User: The target is Endonuclease V from Bacillota: MKGITAACFDVYYHEDYAKSCCVVFKKEEGEGVLSDYSVIVREVEEYIPGQFYKRELPCILNVFNKVKEDVDLLITDSFVWLNNGKKGLGAHLYKALNYKIPVIGVAKTHFKDAENYEEVYRGESHSPLYVSSVGIDLKTASEFIKNLDGENRIPWVLKLVDKLSRQ

The starting nanobody, numbered sequentially like the target, is: QVQLQESGGGLVQPGGSLRLSCAASGLTFNTNPMSWYRQAPGKERELVATTDYRQIFIQYADSVKGRFTISRDNAKNTVSLQMNSLKPEDTAVYYCNLKDDESPELVDYWGQGTQVTVSS

Backbone model:
């Protein structure tokens, strides 16, 4: 029996390019990294306030195009839902992949224009992670994030993909 | 109301080529992924190719890789399938598909289909 295979993403922006990274890992009796992927994206769109996804979504799609594993779940450093039913990055990703793969958004800081998320506390931290989802029940998504490996607020695998994007 | 209309099917000999086209109407701004499916008699409908709005994430069925190319023209709201090196096994009705989430629920839209027949 196969466990859950998940992919998490992070993008780091430089002056002339973005480095987009993806870590694929399996969640069973413990966590194991299966692969990591990175790509340099040179035609990065300008940041537009209120339309963050337009800059980051192409970067995520570019690196996901490299992934060879069958992925059951995607994790982004973002909110899935914004105010008034607007899509955040995670919902746009879900749509772009033809609604095939559930997306969990894990934001590290509060955003006043976000909605339909849960606060998840990990380790001894008094600051939560802000978990949102599409294509998977929000309570199930929150439990998945809560049970990821690592003793600190931020799961180990999410720290790994962040580190890779900065290198 | 969203409508999809396929064209470009027909009879072709093995090794030949066809180009299918699908026009989408009833959407002011179509950012949905678009796909081609096919169905041979007595078989289930299967995915042939799909592309996202920006044509960054493109997938093909293993049976058509290297022979078929999906593309889209967002200004005209069309998706196309260039089919090269056609084989008798490619004989099927080809359907254009998009999914729309304008609310309240995700809705599948299908064209009427266009017949492709590969025969000597």
């Amino acid at each position: 029996m196969k466990g859950i295979t998940a992919a998490c993403f992070d993008v780091y922006y430089h002056e002339d390019y973005a480095k987009s990274c993806c870590v694929v890992f399996k969640k069973e009796e413990g966590e194991g990294v299966l692969s990591d992927y990175s790509v340099i994206v040179r035609e990065v769109e300008e940041y537009i306030p209120g339309q963050f996804y337009k800059r980051e979504l192409p970067c995520i799609l570019n690196v996901f195009n490299k992934v060879k594993e069958d992925v059951d779940l995607l994790i982004t450093d973002s909110f899935v839902w914004l105010n008034n039913g607007k899509k955040g990055l995670g919902a746009h990703l879900y749509k772009a992949l033809n609604y095939k793969i559930p997306v969990i958004g894990v934001a590290k800081t509060h955003f006043k224009d976000a909605e339909n998320y849960e606060e998840v506390y990990r380790g001894e931290s008094h600051s939560p992670l802000y978990v949102s989802s599409v294509g998977i029940d929000l309570k199930t998504a929150s439990e998945f994030i809560k049970n990821l490996d690592g003793e600190n607020r931020i799961p180990w695998v999410l720290k790994l993909v962040d580190k890779l994007s900065r290198q | 109301q969203v409508q999809l209309q396929e064209s470009g099917g027909g009879l072709v000999q093995p090794g030949g080529s066809l180009r299918l086209s699908c026009a989408a109407s009833g959407l002011t701004f179509n950012t949905n992924p678009m796909s081609w499916y096919r169905q041979a008699p007595g078989k289930e409908r299967e995915l042939v190719a799909t592309t996202d709005y920006r044509q960054i994430f493109i997938q093909y069925a293993d049976s058509v890789k290297g022979r078929f190319t999906i593309s889209r023209d967002n200004a005209k709201n069309t998706v196309s399938l260039q089919m090269n090196s056609l084989k008798p096994e490619d004989t099927a009705v080809y359907y254009c598909n998009l999914k729309d989430d304008e609310s309240p629920e995700l809705v599948d839209y299908w064209g009427q289909g266009t017949q492709v027949t590969v025969s000597s």

Expert: All structures and binding changes here are predictions, not measurements.

User: In the binder, CDR2 Arg54 forms a salt bridge with target Glu45 and touches Pro58. CDR3 Asp101 pairs with target Lys87 and Lys95 and hydrogen-bonds to Tyr99. How should p.Arg54Ser+p.Asp101Leu rank?

Expert: Far below the starting design in predicted binding, with no reliable pose. Losing the salt bridges probably hurts, though neither mutation can be blamed individually.

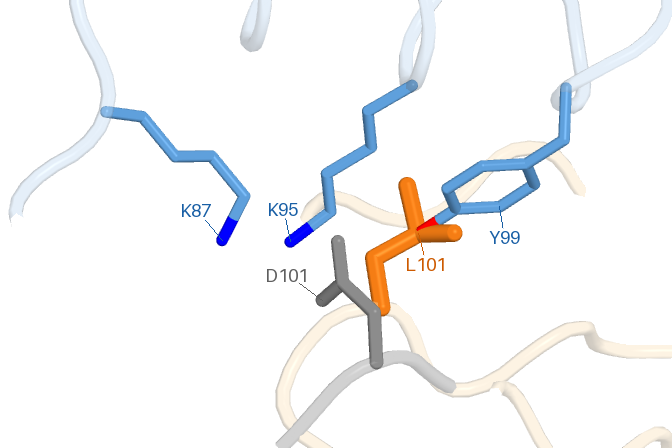
Overlaid on the parent's pose, p.Asp101Leu is shown with target Lys87, Lys95 and Tyr99 (old side chain gray, new orange, target blue). Throughout, dashed lines are the polar contacts of just the one model drawn; the description keeps to bonds found in a majority of the models.

User: CDR1 Asn32 grazes target Lys95 and Tyr99. Does the binder attach better after p.Asn32Gln?

Expert: No, it is predicted to attach far less well, and its placement is uncertain. Such light contacts don't explain this; perhaps the longer amide disturbs the loop.

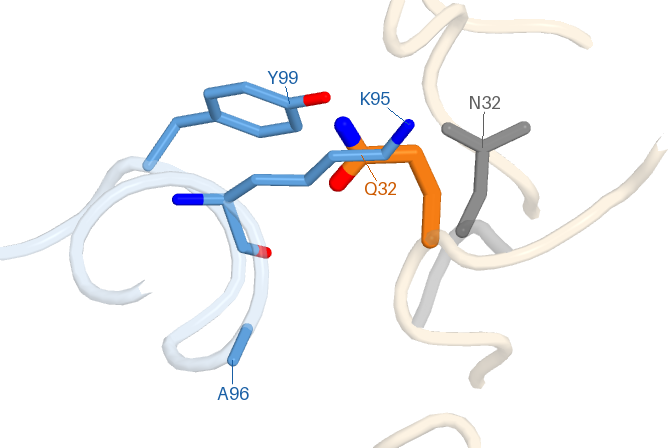
Overlay of p.Asn32Gln with target Lys95, Ala96 and Tyr99.

User: CDR1 Pro33 rests against target Lys95 and Asn98, and CDR2 Ile56 against target Pro58, Leu61 and Asn62. Does p.Pro33Leu+p.Ile56Tyr weaken or strengthen binding?

Expert: It greatly weakens predicted binding, leaving no dependable pose. Tyrosine may crowd the target helix, or CDR1 may need proline's rigidity.

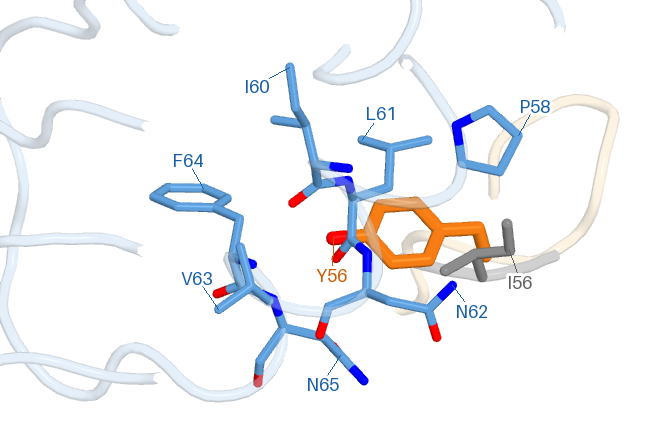
Overlay of p.Ile56Tyr with target Pro58, Leu61 and Asn62.

User: CDR2 Phe57 lies against target Phe64, Asn65 and Leu97. Where does p.Pro33Gln+p.Phe57Leu rank?

Expert: Far below the parent sequence in the predictions, without a settled pose. Two packing rings disappear together, so either could be responsible.

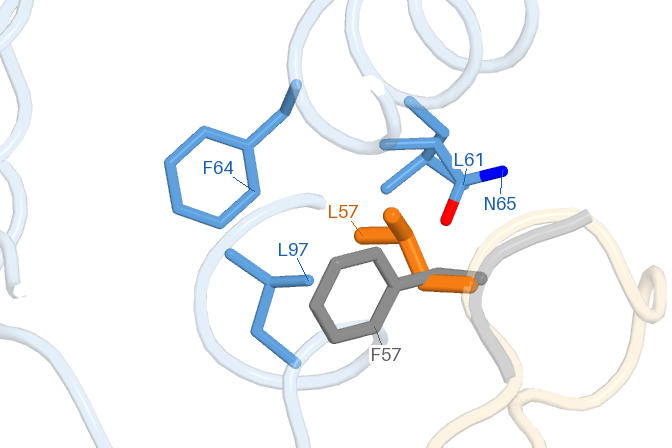
Overlay of p.Phe57Leu with target Phe64, Asn65 and Leu97.

User: CDR3 Leu106 leans on target Tyr99. Does p.Leu106Glu improve attachment?

Expert: No, predicted attachment is much poorer and the pose is unresolved. A carboxylate is probably a poor substitute for a nonpolar contact with that ring.

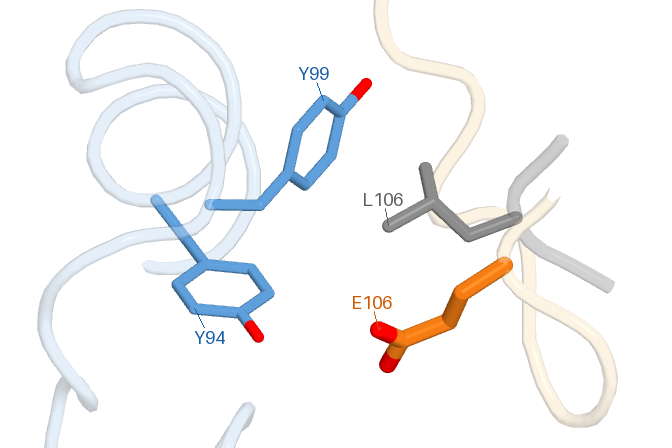
Overlay of p.Leu106Glu with target Tyr94 and Tyr99.

User: Binder Asp101 and Leu106 both touch target Tyr99. Does p.Asp101Leu+p.Leu106Gly weaken or strengthen binding?

Expert: It sharply weakens computed binding, and no trustworthy complex emerges. Leucine cannot form aspartate's polar bonds and glycine has no side chain to pack; both losses may contribute.

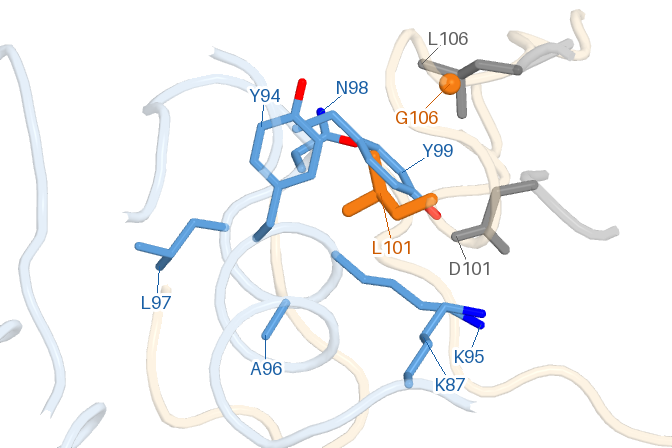
Overlay of p.Asp101Leu+p.Leu106Gly with target Lys87, Lys95 and Tyr99.

User: The binder's CDR3 Lys99 sits against the target's Tyr99. How does p.Lys99Leu rank?

Expert: Far below the parent sequence in predicted binding, with no clear placement. Lysine's long, flexible chain may lie along the ring in a way branched leucine cannot.

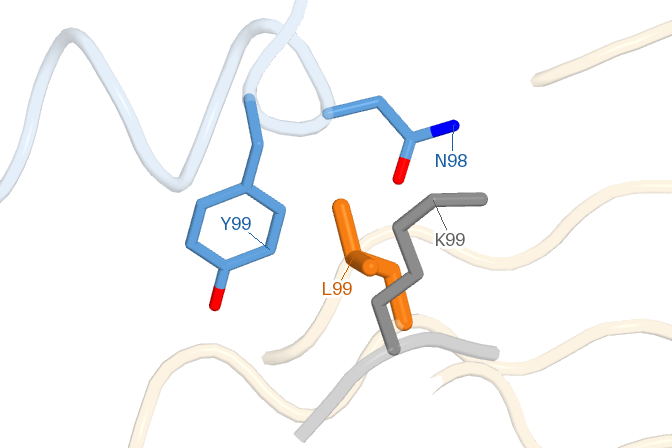
Overlay of p.Lys99Leu with target Asn98 and Tyr99.

User: Does p.Pro33Gln alone, changing the contact with target Lys95 and Asn98, attach better?

Expert: No, it is expected to attach far less well, with no reliable pose. This mutation is damaging by itself, perhaps because proline holds CDR1 in shape.

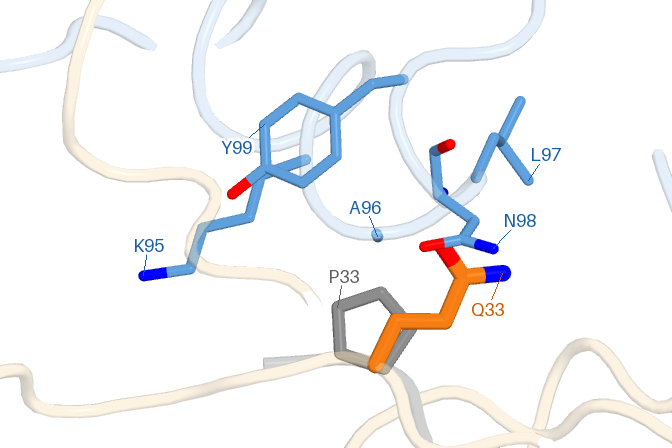
Overlay of p.Pro33Gln with target Lys95, Ala96 and Asn98.

User: Binder Phe57 meets target Phe64 and Leu97, while binder Asp101 pairs with the two lysines. Does p.Phe57Asp+p.Asp101Asn weaken or strengthen binding?

Expert: It greatly weakens modelled binding, and the pose is uncertain. Charge arrives at a hydrophobic patch and leaves the lysines' partner; either could be costly.

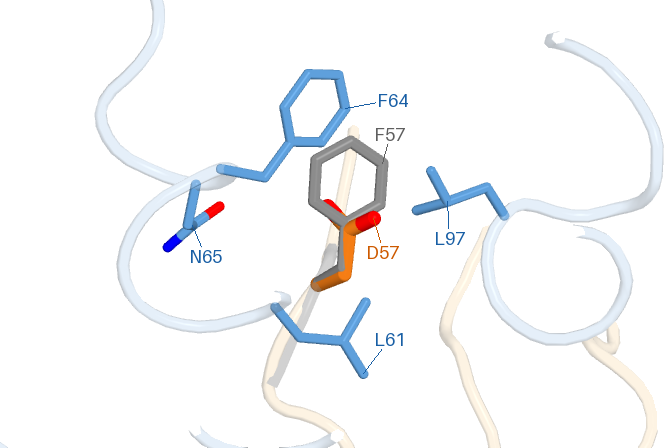
Overlay of p.Phe57Asp with target Leu61, Phe64, Asn65 and Leu97.

User: How does p.Phe57Leu rank alone, at that same patch?

Expert: Far below the parent sequence in the predictions, with no convincing pose. Hydrophobicity alone seems insufficient, and the broad aromatic ring probably fills the site better.

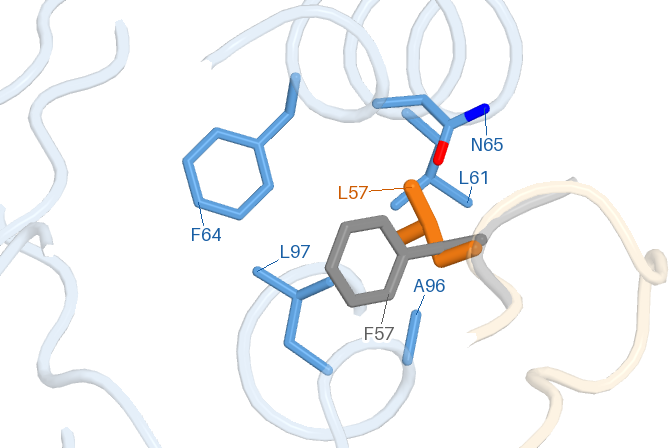
Overlay of p.Phe57Leu with target Phe64, Asn65 and Leu97.

User: CDR2 Ile58 just brushes target Asn65. Does p.Ile58Gln attach better?

Expert: No, predicted attachment is about as before, so the parent sequence stays. Glutamine makes the same glancing contact, suggesting a peripheral position.

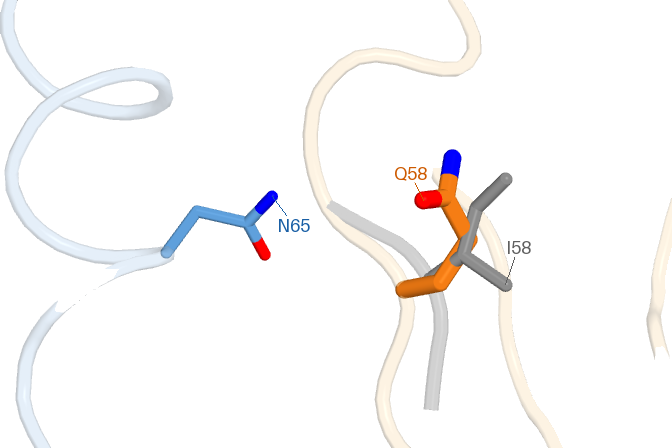
Close-up of p.Ile58Gln with target Asn65.

User: CDR1 Thr31 hydrogen-bonds to target Lys95. Does p.Thr31Asp weaken or strengthen binding?

Expert: It strengthens predicted binding and becomes the parent sequence. Asp31 forms a salt bridge with target Lys95, and binder Lys99 gains contact with target Asn98. Negative charge beside the lysine probably helps.

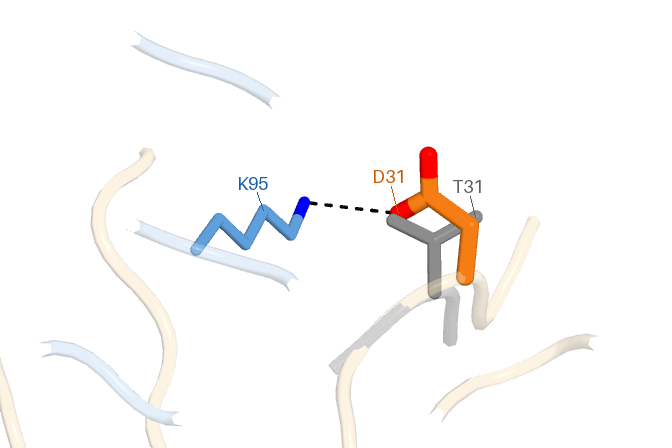
Close-up of p.Thr31Asp with target Lys95.

User: CDR1 Phe29 makes no steady target contact, and binder Asp101 now bonds to target Lys87 and Tyr99. How does p.Phe29Asp+p.Asp101Leu rank?

Expert: Far below the new parent sequence in predicted binding, without a dependable pose. Every variant replacing Asp101 has fared badly, but always with a second mutation; here Phe29 might support its own loop.

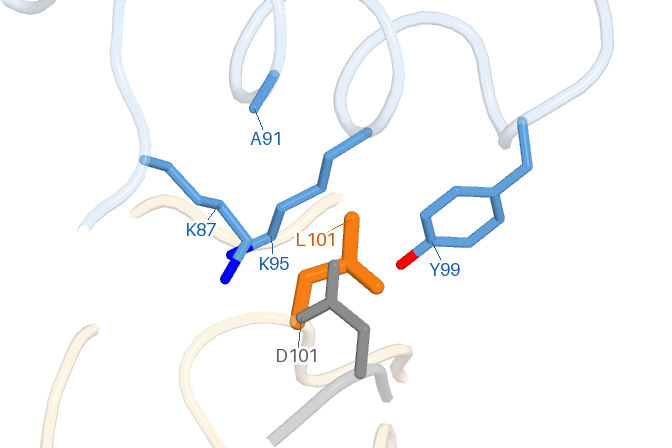
Close-up of p.Asp101Leu with target Lys87, Lys95 and Tyr99.

User: CDR1 Asn30 has no lasting target contact, while binder Leu106 touches target Tyr99. Does p.Asn30Asp+p.Leu106Glu attach better?

Expert: No, it is predicted to attach far less well. Asp30 makes a backbone hydrogen bond to target Lys95, and binder Glu102 pairs with target Lys87. However, Glu106 loses target Tyr99, and binder Asp31 trades its salt bridge for target Tyr53. Glu106 is the likelier cause, given its earlier result alone.

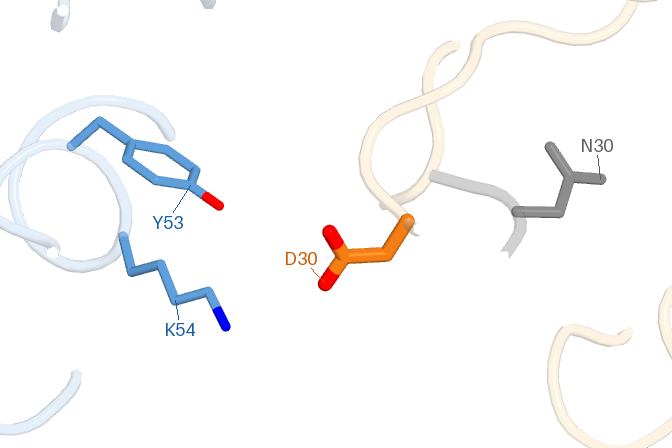
Close-up of p.Asn30Asp with target Tyr53 and Lys54.

User: Neither binder Asn30 nor CDR3 Pro104 touches the target steadily. Does p.Asn30Asp+p.Pro104Gly weaken or strengthen binding?

Expert: It strengthens predicted binding, and both mutations join the parent sequence. Asp30 only skims target Lys95 and Gly104 makes no steady contact, but binder Asp100 gains a salt bridge with that lysine. Binder Asn32 loses a hydrogen bond to it, and binder Pro33 loses contact with target Ala96. Added negative charge or a more flexible CDR3 could explain the gain; neither is isolated.

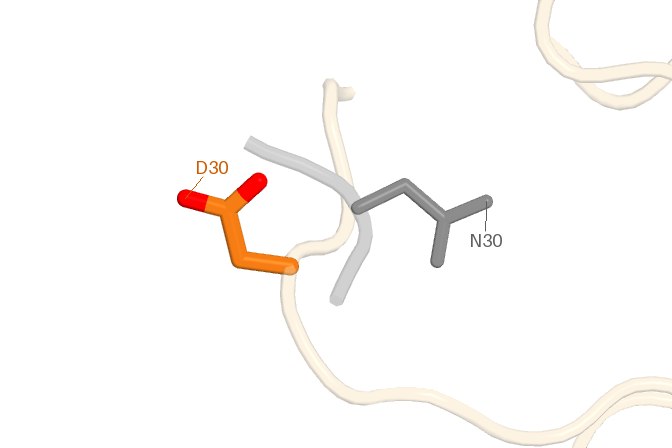
Close-up of p.Asn30Asp, with no target residue near enough to draw.

User: Binder Asp31 now hydrogen-bonds to target Tyr53 and rests against Lys95. Where does p.Asp31Gly rank?

Expert: Far below the parent sequence in computed binding, with no clear pose. Glycine removes the side chain and may loosen CDR1, consistent with this position favoring a polar, ideally acidic, residue.

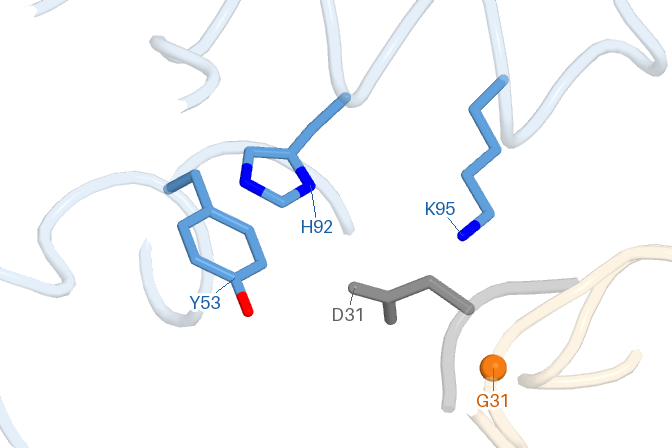
Overlay of p.Asp31Gly with target Tyr53, His92 and Lys95.

User: Binder Pro33 still meets target Lys95 and Asn98. Does p.Pro33Ile attach better?

Expert: No, predicted attachment is much poorer. Ile33 keeps both contacts and adds target Ala96, as does binder Asp52. Binder Asp31 gains a backbone hydrogen bond to target Lys95, while binder Phe57 loses target Asn65. These shifts hardly explain so large a drop; proline's backbone constraint may matter more than extra packing.

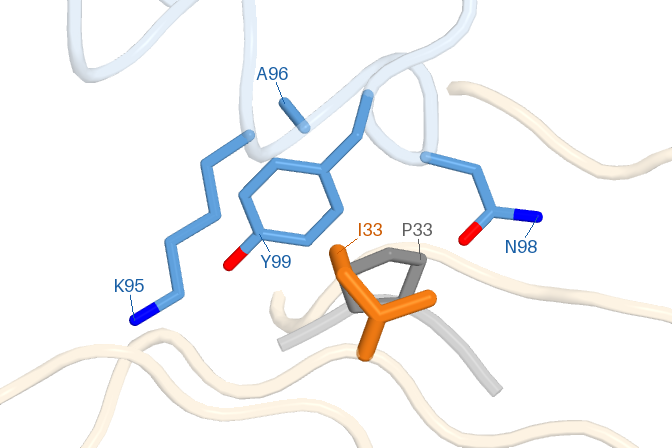
Close-up of p.Pro33Ile with target Lys95, Ala96, Asn98 and Tyr99.

User: Which design is best overall?

Expert: The one carrying p.Asn30Asp+p.Thr31Asp+p.Pro104Gly, which has a confidently modelled interface and far better predicted binding than the start: QVQLQESGGGLVQPGGSLRLSCAASGLTFDDNPMSWYRQAPGKERELVATTDYRQIFIQYADSVKGRFTISRDNAKNTVSLQMNSLKPEDTAVYYCNLKDDESGELVDYWGQGTQVTVSS

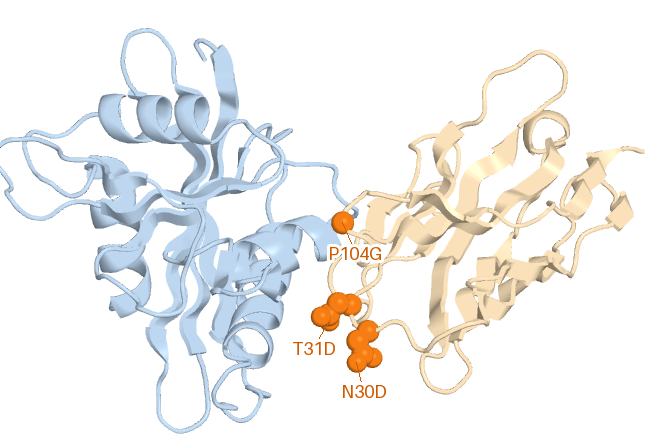
The whole final complex, with the target pale blue, the binder pale orange and changed side chains as orange spheres.

User: What does this target want from a binder?

Expert: The predictions favor acidic side chains around target Lys87 and Lys95. Binder Asp31 touches Lys95 and hydrogen-bonds to target Tyr53, binder Asp100 pairs with Lys95, and binder Asp101 bonds to Lys87 and target Tyr99. At the target's Asn98–Tyr99 loop, they favor the binder's compact Pro33, long Lys99 and nonpolar Leu106, with binder Ser35 hydrogen-bonding to Asn98.

In CDR2, they favor aromatic Phe57 against target Phe64 and Leu97, Ile56 against target Pro58 and Leu61, and positive Arg54 opposite target Glu45. The case for keeping Arg54, Ile56 and Asp101 rests on contacts and paired mutations only.

Binder position 58 tolerates glutamine. The predictions disfavor replacing binder Pro33 or Phe57, lengthening Asn32 to glutamine, and placing glycine at 31, leucine at 99 or glutamate at 106.